# Nanobody swaps against a cadherin domain-containing protein

The target is a cadherin domain-containing protein from a Fimbriimonadaceae bacterium.

Target sequence, possibly a single domain: MKTWQVIAAASAVYLGGCAGFAAYVPDGNTNTGGTPLQCAAITLSTNTNPQAPQGSDTEEVLQITNGQVNTLHGRSPGDAVVTLSITGLPNGLGFTFADGETQPTRTVPLNSTWNEDIHYLPDGTIQPGDYQVTIRAQEQGCPAVTQNVTVSVIGGG

Starting nanobody, numbered sequentially along the chain: EVQLLESGGGLVQPGGSLRLSCAASGRTSGIFAMGWFRQAPGKGREFVATIIWLVGRPYYGDSVKGRFTISRDNSKNTAYLQMNSLRAEDTAVYYCAALVNQQLSVRDPDNFDYWGQGTQVTVSS

In silico complex, binder last:
């Protein structure tokens, strides 16, 4: 592997063959912004401004895509095993992933999309308004991938 | 404080049916979900079924899906579990439970705040 490429060439500093330590580009980790090599390139897509009437079950789909990733080949490359979660829920706003779960684990094969049914469940006590929540998908040992969502709770009473 | 009153257990032959009821009383306006968990001797509590109270969305454990149906009657603050095609492995004490915190999983018995007394269901030939 020829790891020392070339940003070091910008400083042009180490002309000798001794500059071999200056530039390391780990194999395969392009979609995580400096995340360790074995993290999948997960992307999330969903309705980012669901309209949720008080006392209702507002159903949406969260798409979890495992895109093209050059992972380090010392692991089973391809499948991503992610734990889903949500943060920032205010009092009065319930939420579940599929099957009533709050931190489920999903396996998403390489170049595949998992469709996750999700549910926003505002009760009768939450005041109508806009609430920021964050949906997370995280492989163990990797940074979480997040999707911000503004839930608009609308009045029904 | 919520009190849960259960009824409907008993002895039944394999393939038979039973219907459990769970009536909630007291400060019921805060209930997010109600349902049943079951416990066979020497085992932990197993998720059977829950229903999101306000909207009526049900969830089922894998072992009972397709055979059991949970429902509720909001006017009576009562949940019902219709158990069909009963098998020997369904033998357990069934506990009604209620969950207040709308941000917790409805599948984990440790999240539930109020519990009924339990009712024995026995499936035996």
């Amino acid at each position: 592997m020829k790891t020392w490429q070339v940003i070091a060439a910008a400083s042009a500093v180490y002309l000798g063959g001794c500059a071999g330590f200056a530039a390391y580009v780990p194999d395969g980790n392009t979609n995580t912004g400096g995340t360790p090599l074995q993290c999948a390139a997960i992307t999330l897509s969903t309705n980012t401004n669901p309209q949720a009437p008080q006392g209702s079950d507002t159903e949406e789909v969260l798409q979890i895509t495992n895109g093209q990733v050059n992972t380090l080949h010392g692991r089973s490359p391809g499948d991503a095993v992610v734990t889903l979660s949500i943060t920032g829920l205010p009092n009065g706003l319930g939420f579940t992933f599929a099957d009533g779960e709050t931190q489920p684990t999903r396996t998403v094969p390489l170049n595949s999309t998992w469709n996750e049914d999700i549910h926003y469940l505002p009760d009768g006590t939450i005041q109508p308004g806009d609430y920021q929540v964050t949906i997370r998908a995280q492989e163990q040992g990797c940074p979480a991938v997040t999707q911000n969502v503004t839930v608009s709770v609308i009045g029904g009473g | 404080e919520v009190q849960l009153l259960e009824s409907g257990g008993g002895l039944v032959q394999p393939g038979g049916s039973l219907r459990l009821s769970c009536a909630a009383s007291g400060r019921t306006s805060g209930i997010f979900a109600m349902g049943w968990f079951r416990q066979a001797p020497g085992k932990g509590r197993e998720f059977v079924a829950t229903i999101i109270w306000l909207v009526g969305r049900p969830y089922y454990g894998d072992s009972v899906k397709g055979r059991f149906t949970i429902s509720r009657d909001n006017s009576k603050n009562t949940a019902y579990l219709q158990m069909n095609s009963l098998r020997a492995e369904d033998t357990a004490v069934y506990y009604c439970a209620a969950l207040v915190n709308q941000q917790l999983s409805v599948r984990d018995p440790d999240n539930f705040d109020y519990w009924g007394q339990g009712t024995q269901v026995t499936v035996s030939s």

All structures and effects on binding come from a structure prediction model, so they are plausible estimates rather than measurements.

## Arg107→Asp

Binder Arg107, in CDR3, hydrogen-bonds to the backbone of target Asp99 and lies against Asp99, Gly100 and Glu101. Aspartate here is expected to reduce affinity greatly. No reliable pose emerges, probably in part because the swap brings a negative charge to an acidic loop.

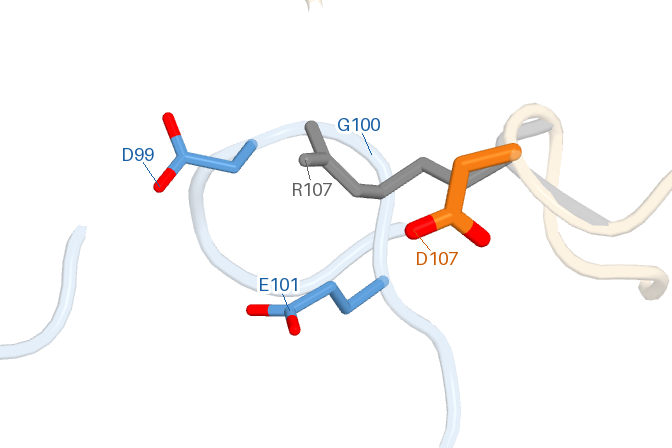
Arg107→Asp overlaid on the earlier pose, with the old side chain gray, the new one orange, and target Asp99, Gly100 and Glu101 blue. The close-ups each come from a single predicted structure, whose polar contacts are dashed; the discussion ignores those that don't recur across predictions.

## Leu104→Asn

Leu104 in CDR3 only grazes target Thr102. The calculation strongly disfavors asparagine and cannot place the binder with confidence. So small a contact does not explain this; the loop may need a nonpolar residue here to hold its shape.

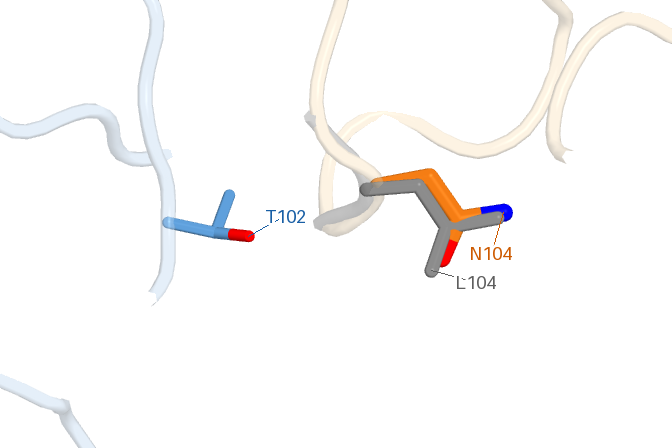
Leu104→Asn overlaid on the earlier pose, beside target Thr102.

## Tyr59→Asp + Arg107→Asn

Tyr59 in CDR2 hydrogen-bonds to target Thr96 and, like binder Arg107, rests on target Asp99 and Gly100. By the score, this design is far inferior. Its binding mode is uncertain. Added negative charge and lost positive charge could both be unwelcome near the acidic loop.

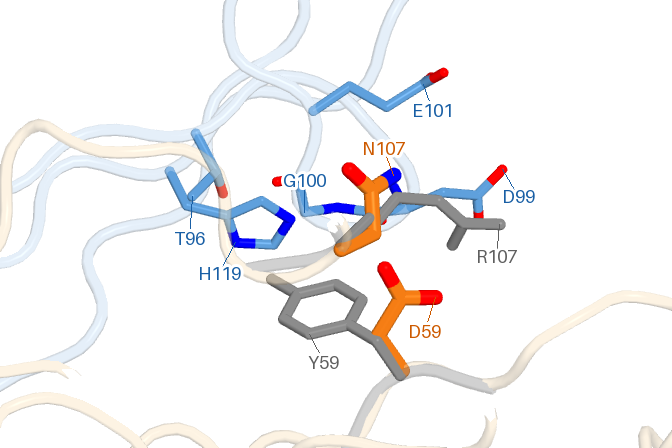
Tyr59→Asp + Arg107→Asn overlaid on the earlier pose, near target Thr96, Asp99, Gly100 and Glu101.

## Gln102→Ser + Gln103→Gly

In CDR3, Gln102 hydrogen-bonds to target Asp123 and the Gly92 backbone, while Gln103 bonds to the backbones of target Leu89, Pro90 and Leu93. Shortening both is expected to reduce affinity sharply. The model finds no convincing complex, plausibly because neither replacement can reach those partners.

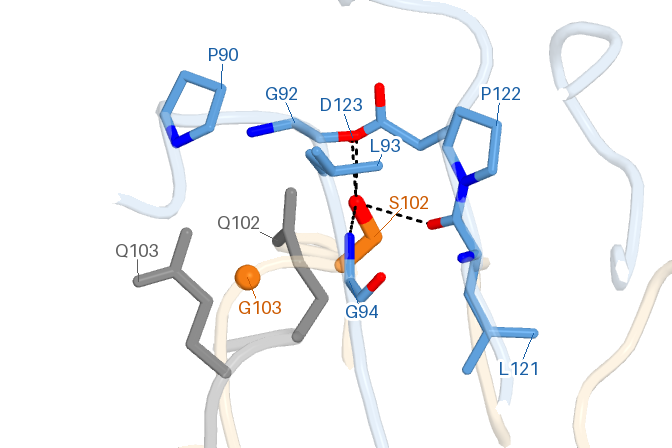
Gln102→Ser + Gln103→Gly near target Pro90, Gly92, Leu93 and Asp123.

## Phe112→Met

Phe112 in CDR3 has no consistent contact with the target. The methionine design is inferior by the score, leaving the starting nanobody as the incumbent. Met112 also makes no lasting contact, so the cause may be indirect, such as poorer support for CDR3.

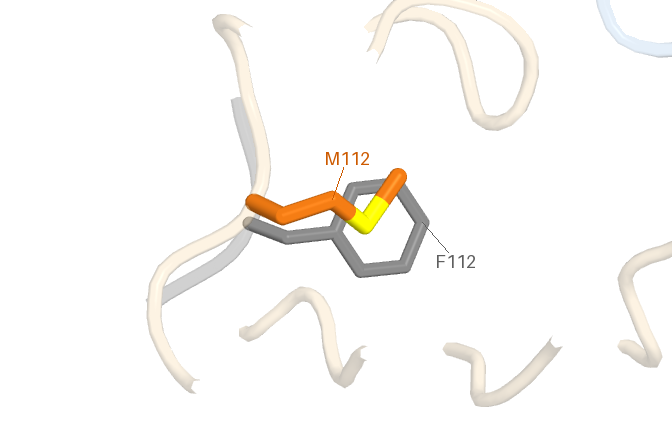
Phe112→Met, with no target residue near enough to draw.

## Tyr59→His

Binder Tyr59 bonds to target Thr96 and leans on Asp99 and Gly100. Histidine is strongly favored by the calculation, and this design becomes the incumbent. His59 keeps the packing without the Thr96 bond. Elsewhere, binder Ser105 gains a backbone hydrogen bond to target Thr102, and binder Gln103 loses its bond to target Leu89. The smaller ring may let the binder settle better against the acidic loop.

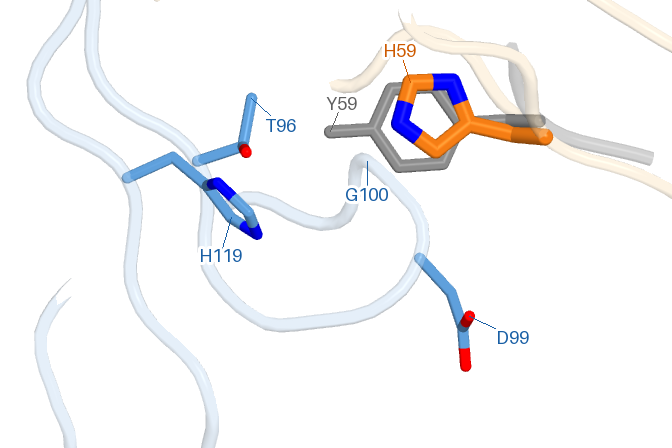
Tyr59→His with target Thr96, Asp99, Gly100 and His119.

## Leu54→Phe + Leu104→Val

Leu54 in CDR2 touches target Gly55, and binder Leu104 brushes target Thr102. Together the swaps are expected to enhance affinity, and both carry forward. Phe54 additionally reaches target Leu121, Pro122 and Asp123, while Val104 remains marginal. Binder Gln102 regains a bond to target Asp123; binder Ser105 loses its bond to target Gly100 and its packing against Thr102. Broader coverage or a better-shaped CDR3 could be responsible, but neither swap is isolated.

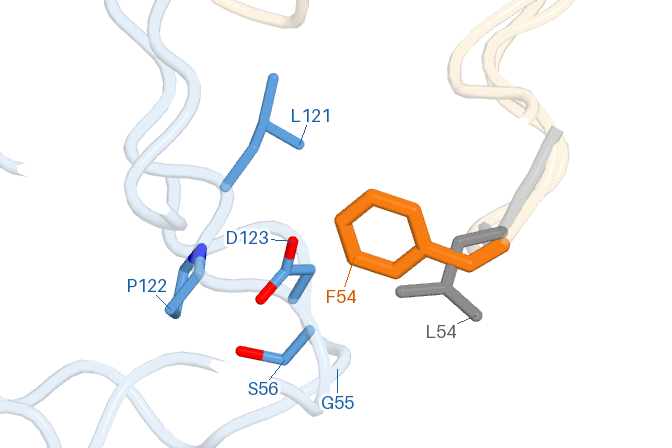
Leu54→Phe with target Gly55, Leu121, Pro122 and Asp123.

## Ser105→Ala

The incumbent's Ser105 hydrogen-bonds to target Glu101 and, through its backbone, to Thr102. The calculation disfavors alanine. Ala105 touches both residues and retains the backbone bond, so the missing hydroxyl is the likely cost.

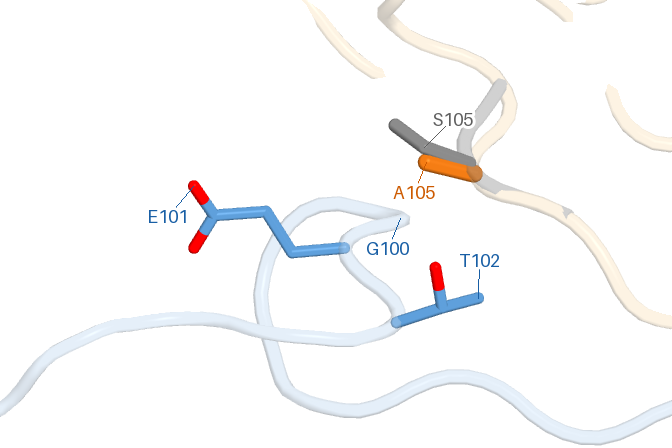
Ser105→Ala beside target Gly100, Glu101 and Thr102.

## Phe32→Arg + Phe54→Leu

Phe32 in CDR1 sits against target Leu121, which binder Phe54 also covers along with target Gly55, Pro122 and Asp123. This pair is expected to reduce affinity. Arg32 instead bonds to the backbone of target Phe95, and Leu54 reaches only target Gly55. Uncovering the nonpolar Leu121 may cost more than the new bond returns, though the blame cannot be divided.

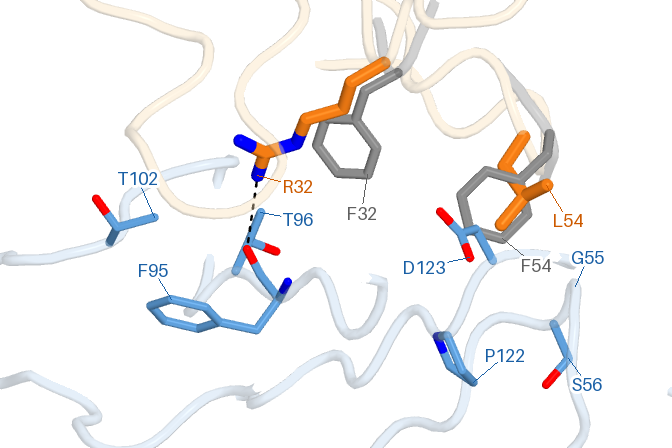
Phe32→Arg + Phe54→Leu near target Gly55, Phe95, Pro122 and Asp123.

## Gln103→Met + Ser105→Val

Binder Gln103 bonds to the backbones of target Pro90 and Leu93, and binder Ser105 to target Glu101 and Thr102. The design is far inferior to the incumbent by the score. It yields no trustworthy pose, perhaps because neither new side chain can donate a hydrogen bond.

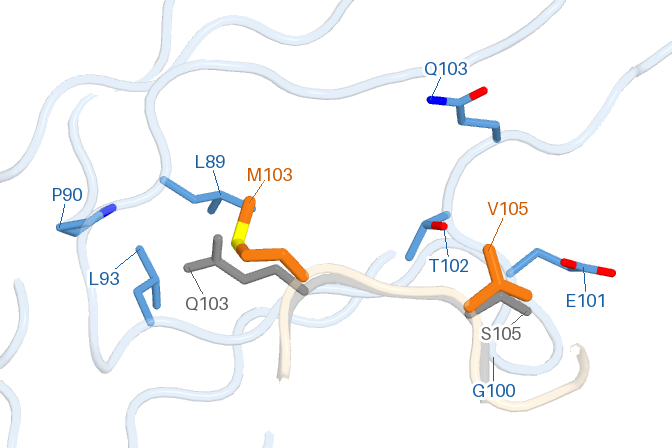
Gln103→Met + Ser105→Val overlaid on the earlier pose, near target Pro90, Leu93, Glu101 and Thr102.

## Gln103→His

Binder Gln103 rests on target Leu89 while bonding to the Pro90 and Leu93 backbones. Histidine is favored by the calculation and joins the incumbent. The contacts are unchanged and do not explain the gain, although a ring may present a hydrogen-bond donor with less flexibility to lose.

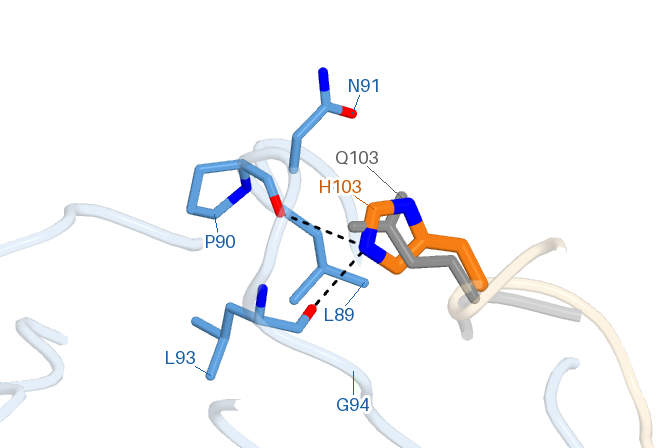
Gln103→His with target Leu89, Pro90 and Leu93.

## Phe54→Tyr + Arg57→Tyr

Binder Phe54 spans target Gly55 and Leu121 through Asp123. Its CDR2 neighbor Arg57 forms a salt bridge with target Asp57 and a hydrogen bond with His119. A large reduction in affinity is expected from the two tyrosines. The binder's placement becomes uncertain. Losing the charge pair is a plausible cause, but the added hydroxyl at 54 could also fit poorly.

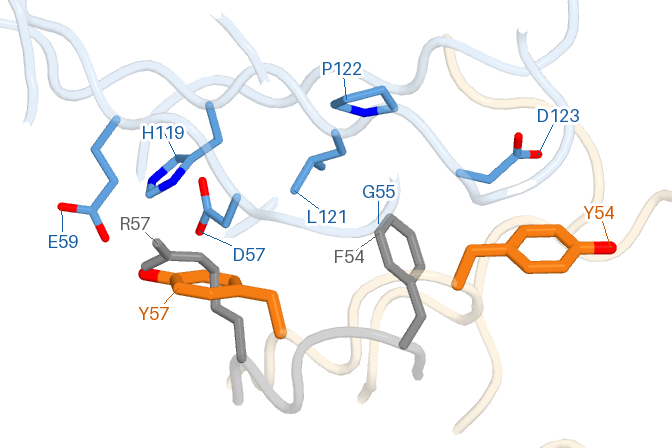
Phe54→Tyr + Arg57→Tyr near target Gly55, Asp57, His119 and Leu121.

## Gln102→Ser + His103→Gly

Binder Gln102 bonds to target Gly92, Phe95 and Asp123, and binder His103 to target Pro90 and Leu93. The calculation heavily disfavors the shorter pair. Ser102 keeps only the backbone-to-backbone bond with target Phe95, and Gly103 merely skims target Thr102. This suggests that the lost side-chain contacts matter, though glycine may also loosen the loop.

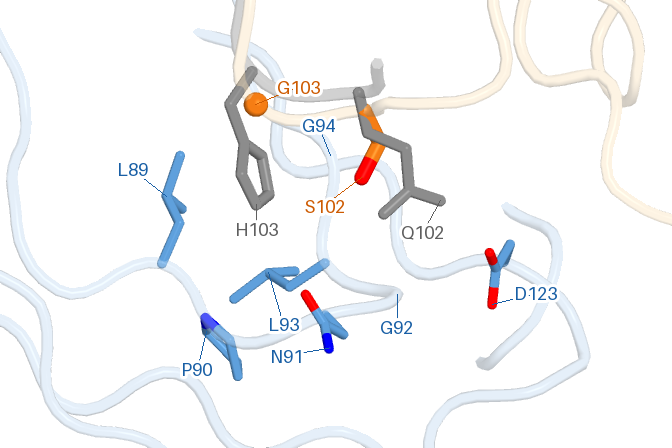
Gln102→Ser + His103→Gly near target Pro90, Gly92, Leu93 and Asp123.

## Val104→Asn + Arg107→Tyr

Binder Val104 scarcely meets target Thr102, while binder Arg107 bonds to the target's Asp99 backbone and lies along Glu101. By the score, the result is much inferior. No dependable pose is found. Either swap could contribute, since asparagine at 104 and a replacement of Arg107 each fare badly in the starting nanobody.

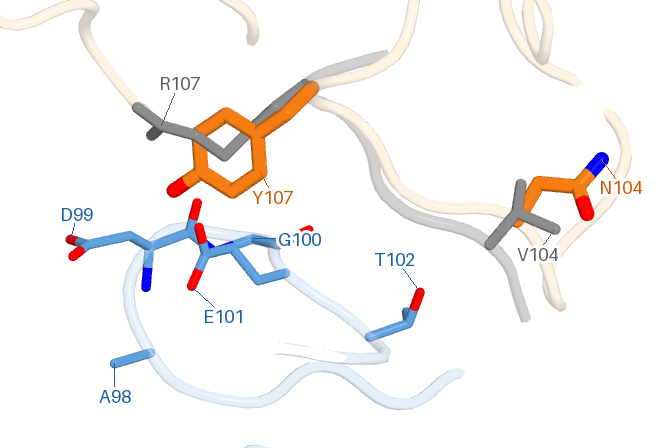
Val104→Asn + Arg107→Tyr overlaid on the earlier pose, near target Asp99, Glu101 and Thr102.

## Phe54→Leu + His59→Ser

Binder Phe54 covers target Gly55 and Leu121 through Asp123, and binder His59 covers target Asp99 and Gly100. These swaps are expected to reduce affinity. Leu54 retains target Gly55 and Asp123, Ser59 bonds to the target's Asp99 backbone but leaves Gly100, and binder Arg57 gains a salt bridge with target Glu59. The new polar contacts apparently do not compensate for removing the two rings.

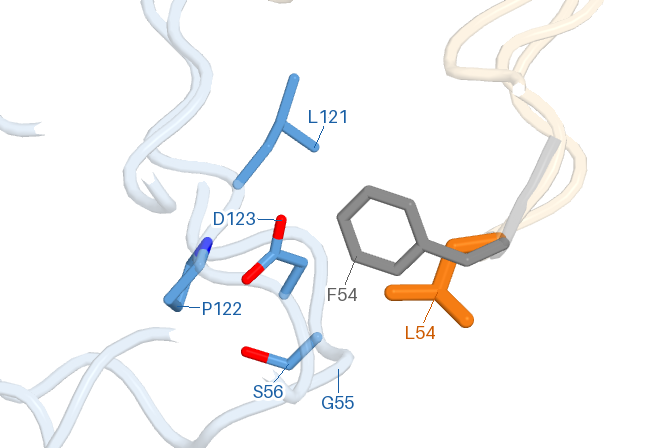
Phe54→Leu with target Gly55, Leu121, Pro122 and Asp123.

## Phe54→Ile

Here binder Phe54, which contacts target Gly55 and Leu121 through Asp123, is swapped alone. Expected affinity is about unchanged, and the incumbent keeps phenylalanine. Ile54 touches only target Gly55, so the ring's wider reach seems dispensable. That cautions against using those contacts to explain the earlier paired swaps.

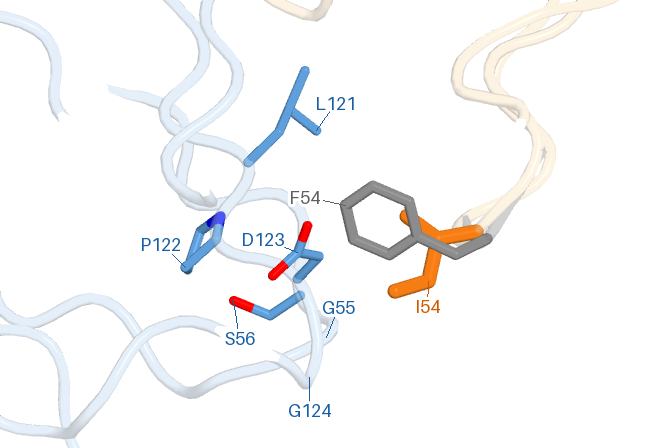
Phe54→Ile with target Gly55, Leu121, Pro122 and Asp123.

## Arg107→Phe

Binder Arg107 lies against target Asp99 and Glu101, bonding to the former's backbone. Phenylalanine is strongly disfavored by the calculation. The model cannot settle on a pose, suggesting that bulk is no substitute for arginine's charge and hydrogen-bond donors.

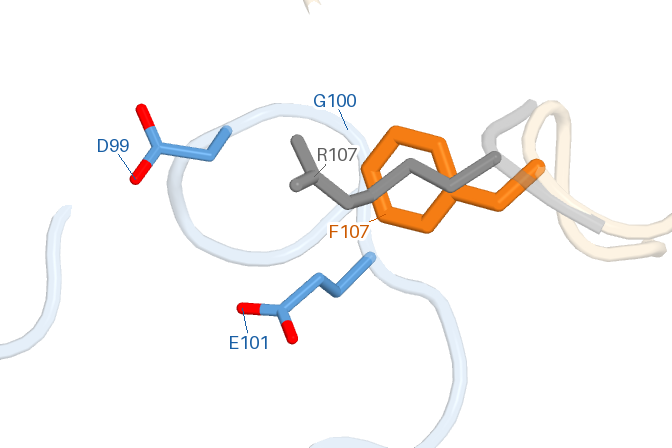
Arg107→Phe beside target Asp99, Gly100 and Glu101.

## Leu54→Phe + Tyr59→His + Gln103→His + Leu104→Val

The best design carries these four swaps and is far superior to the starting nanobody by the score.

Final sequence: EVQLLESGGGLVQPGGSLRLSCAASGRTSGIFAMGWFRQAPGKGREFVATIIWFVGRPHYGDSVKGRFTISRDNSKNTAYLQMNSLRAEDTAVYYCAALVNQHVSVRDPDNFDYWGQGTQVTVSS

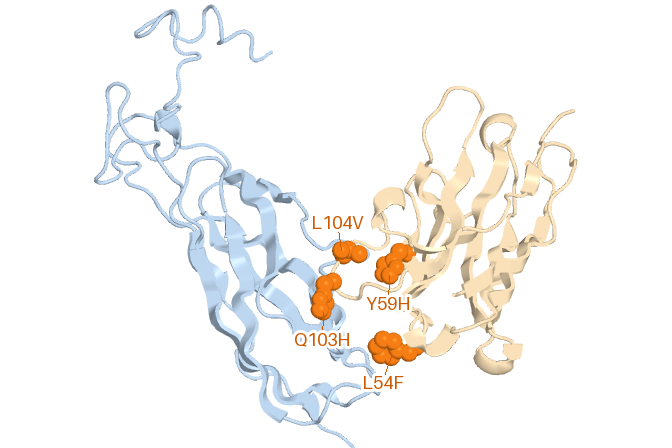
The final complex, with the target pale blue, the binder pale orange and the changed side chains as orange spheres.

## What this target wants from a binder

Along the target's acidic Asp99 to Thr102 loop, the predictions favor arginine at binder position 107, histidine over tyrosine at 59, and serine over alanine at 105. The backbones of binder Ser105 and Val106 add hydrogen bonds there. Against the target backbone from Pro90 to Phe95, they favor polar side chains with enough reach to donate hydrogen bonds, namely binder Gln102 and His103.

In the modelled interface, binder Arg57 pairs with target Asp57, binder Val55 rests on target Ser56 and Asp57, and binder Phe32 covers target Leu121, though none is tested alone. Nonpolar residues suit binder position 54, where phenylalanine and isoleucine do about equally well, and position 104, with valine or leucine.

The predictions argue against replacing binder Arg107, bringing acidic residues to the acidic loop, or shortening binder positions 102 and 103 together. They also disfavor asparagine at 104 and methionine at 112, so a binder residue with little target contact is not necessarily free to change.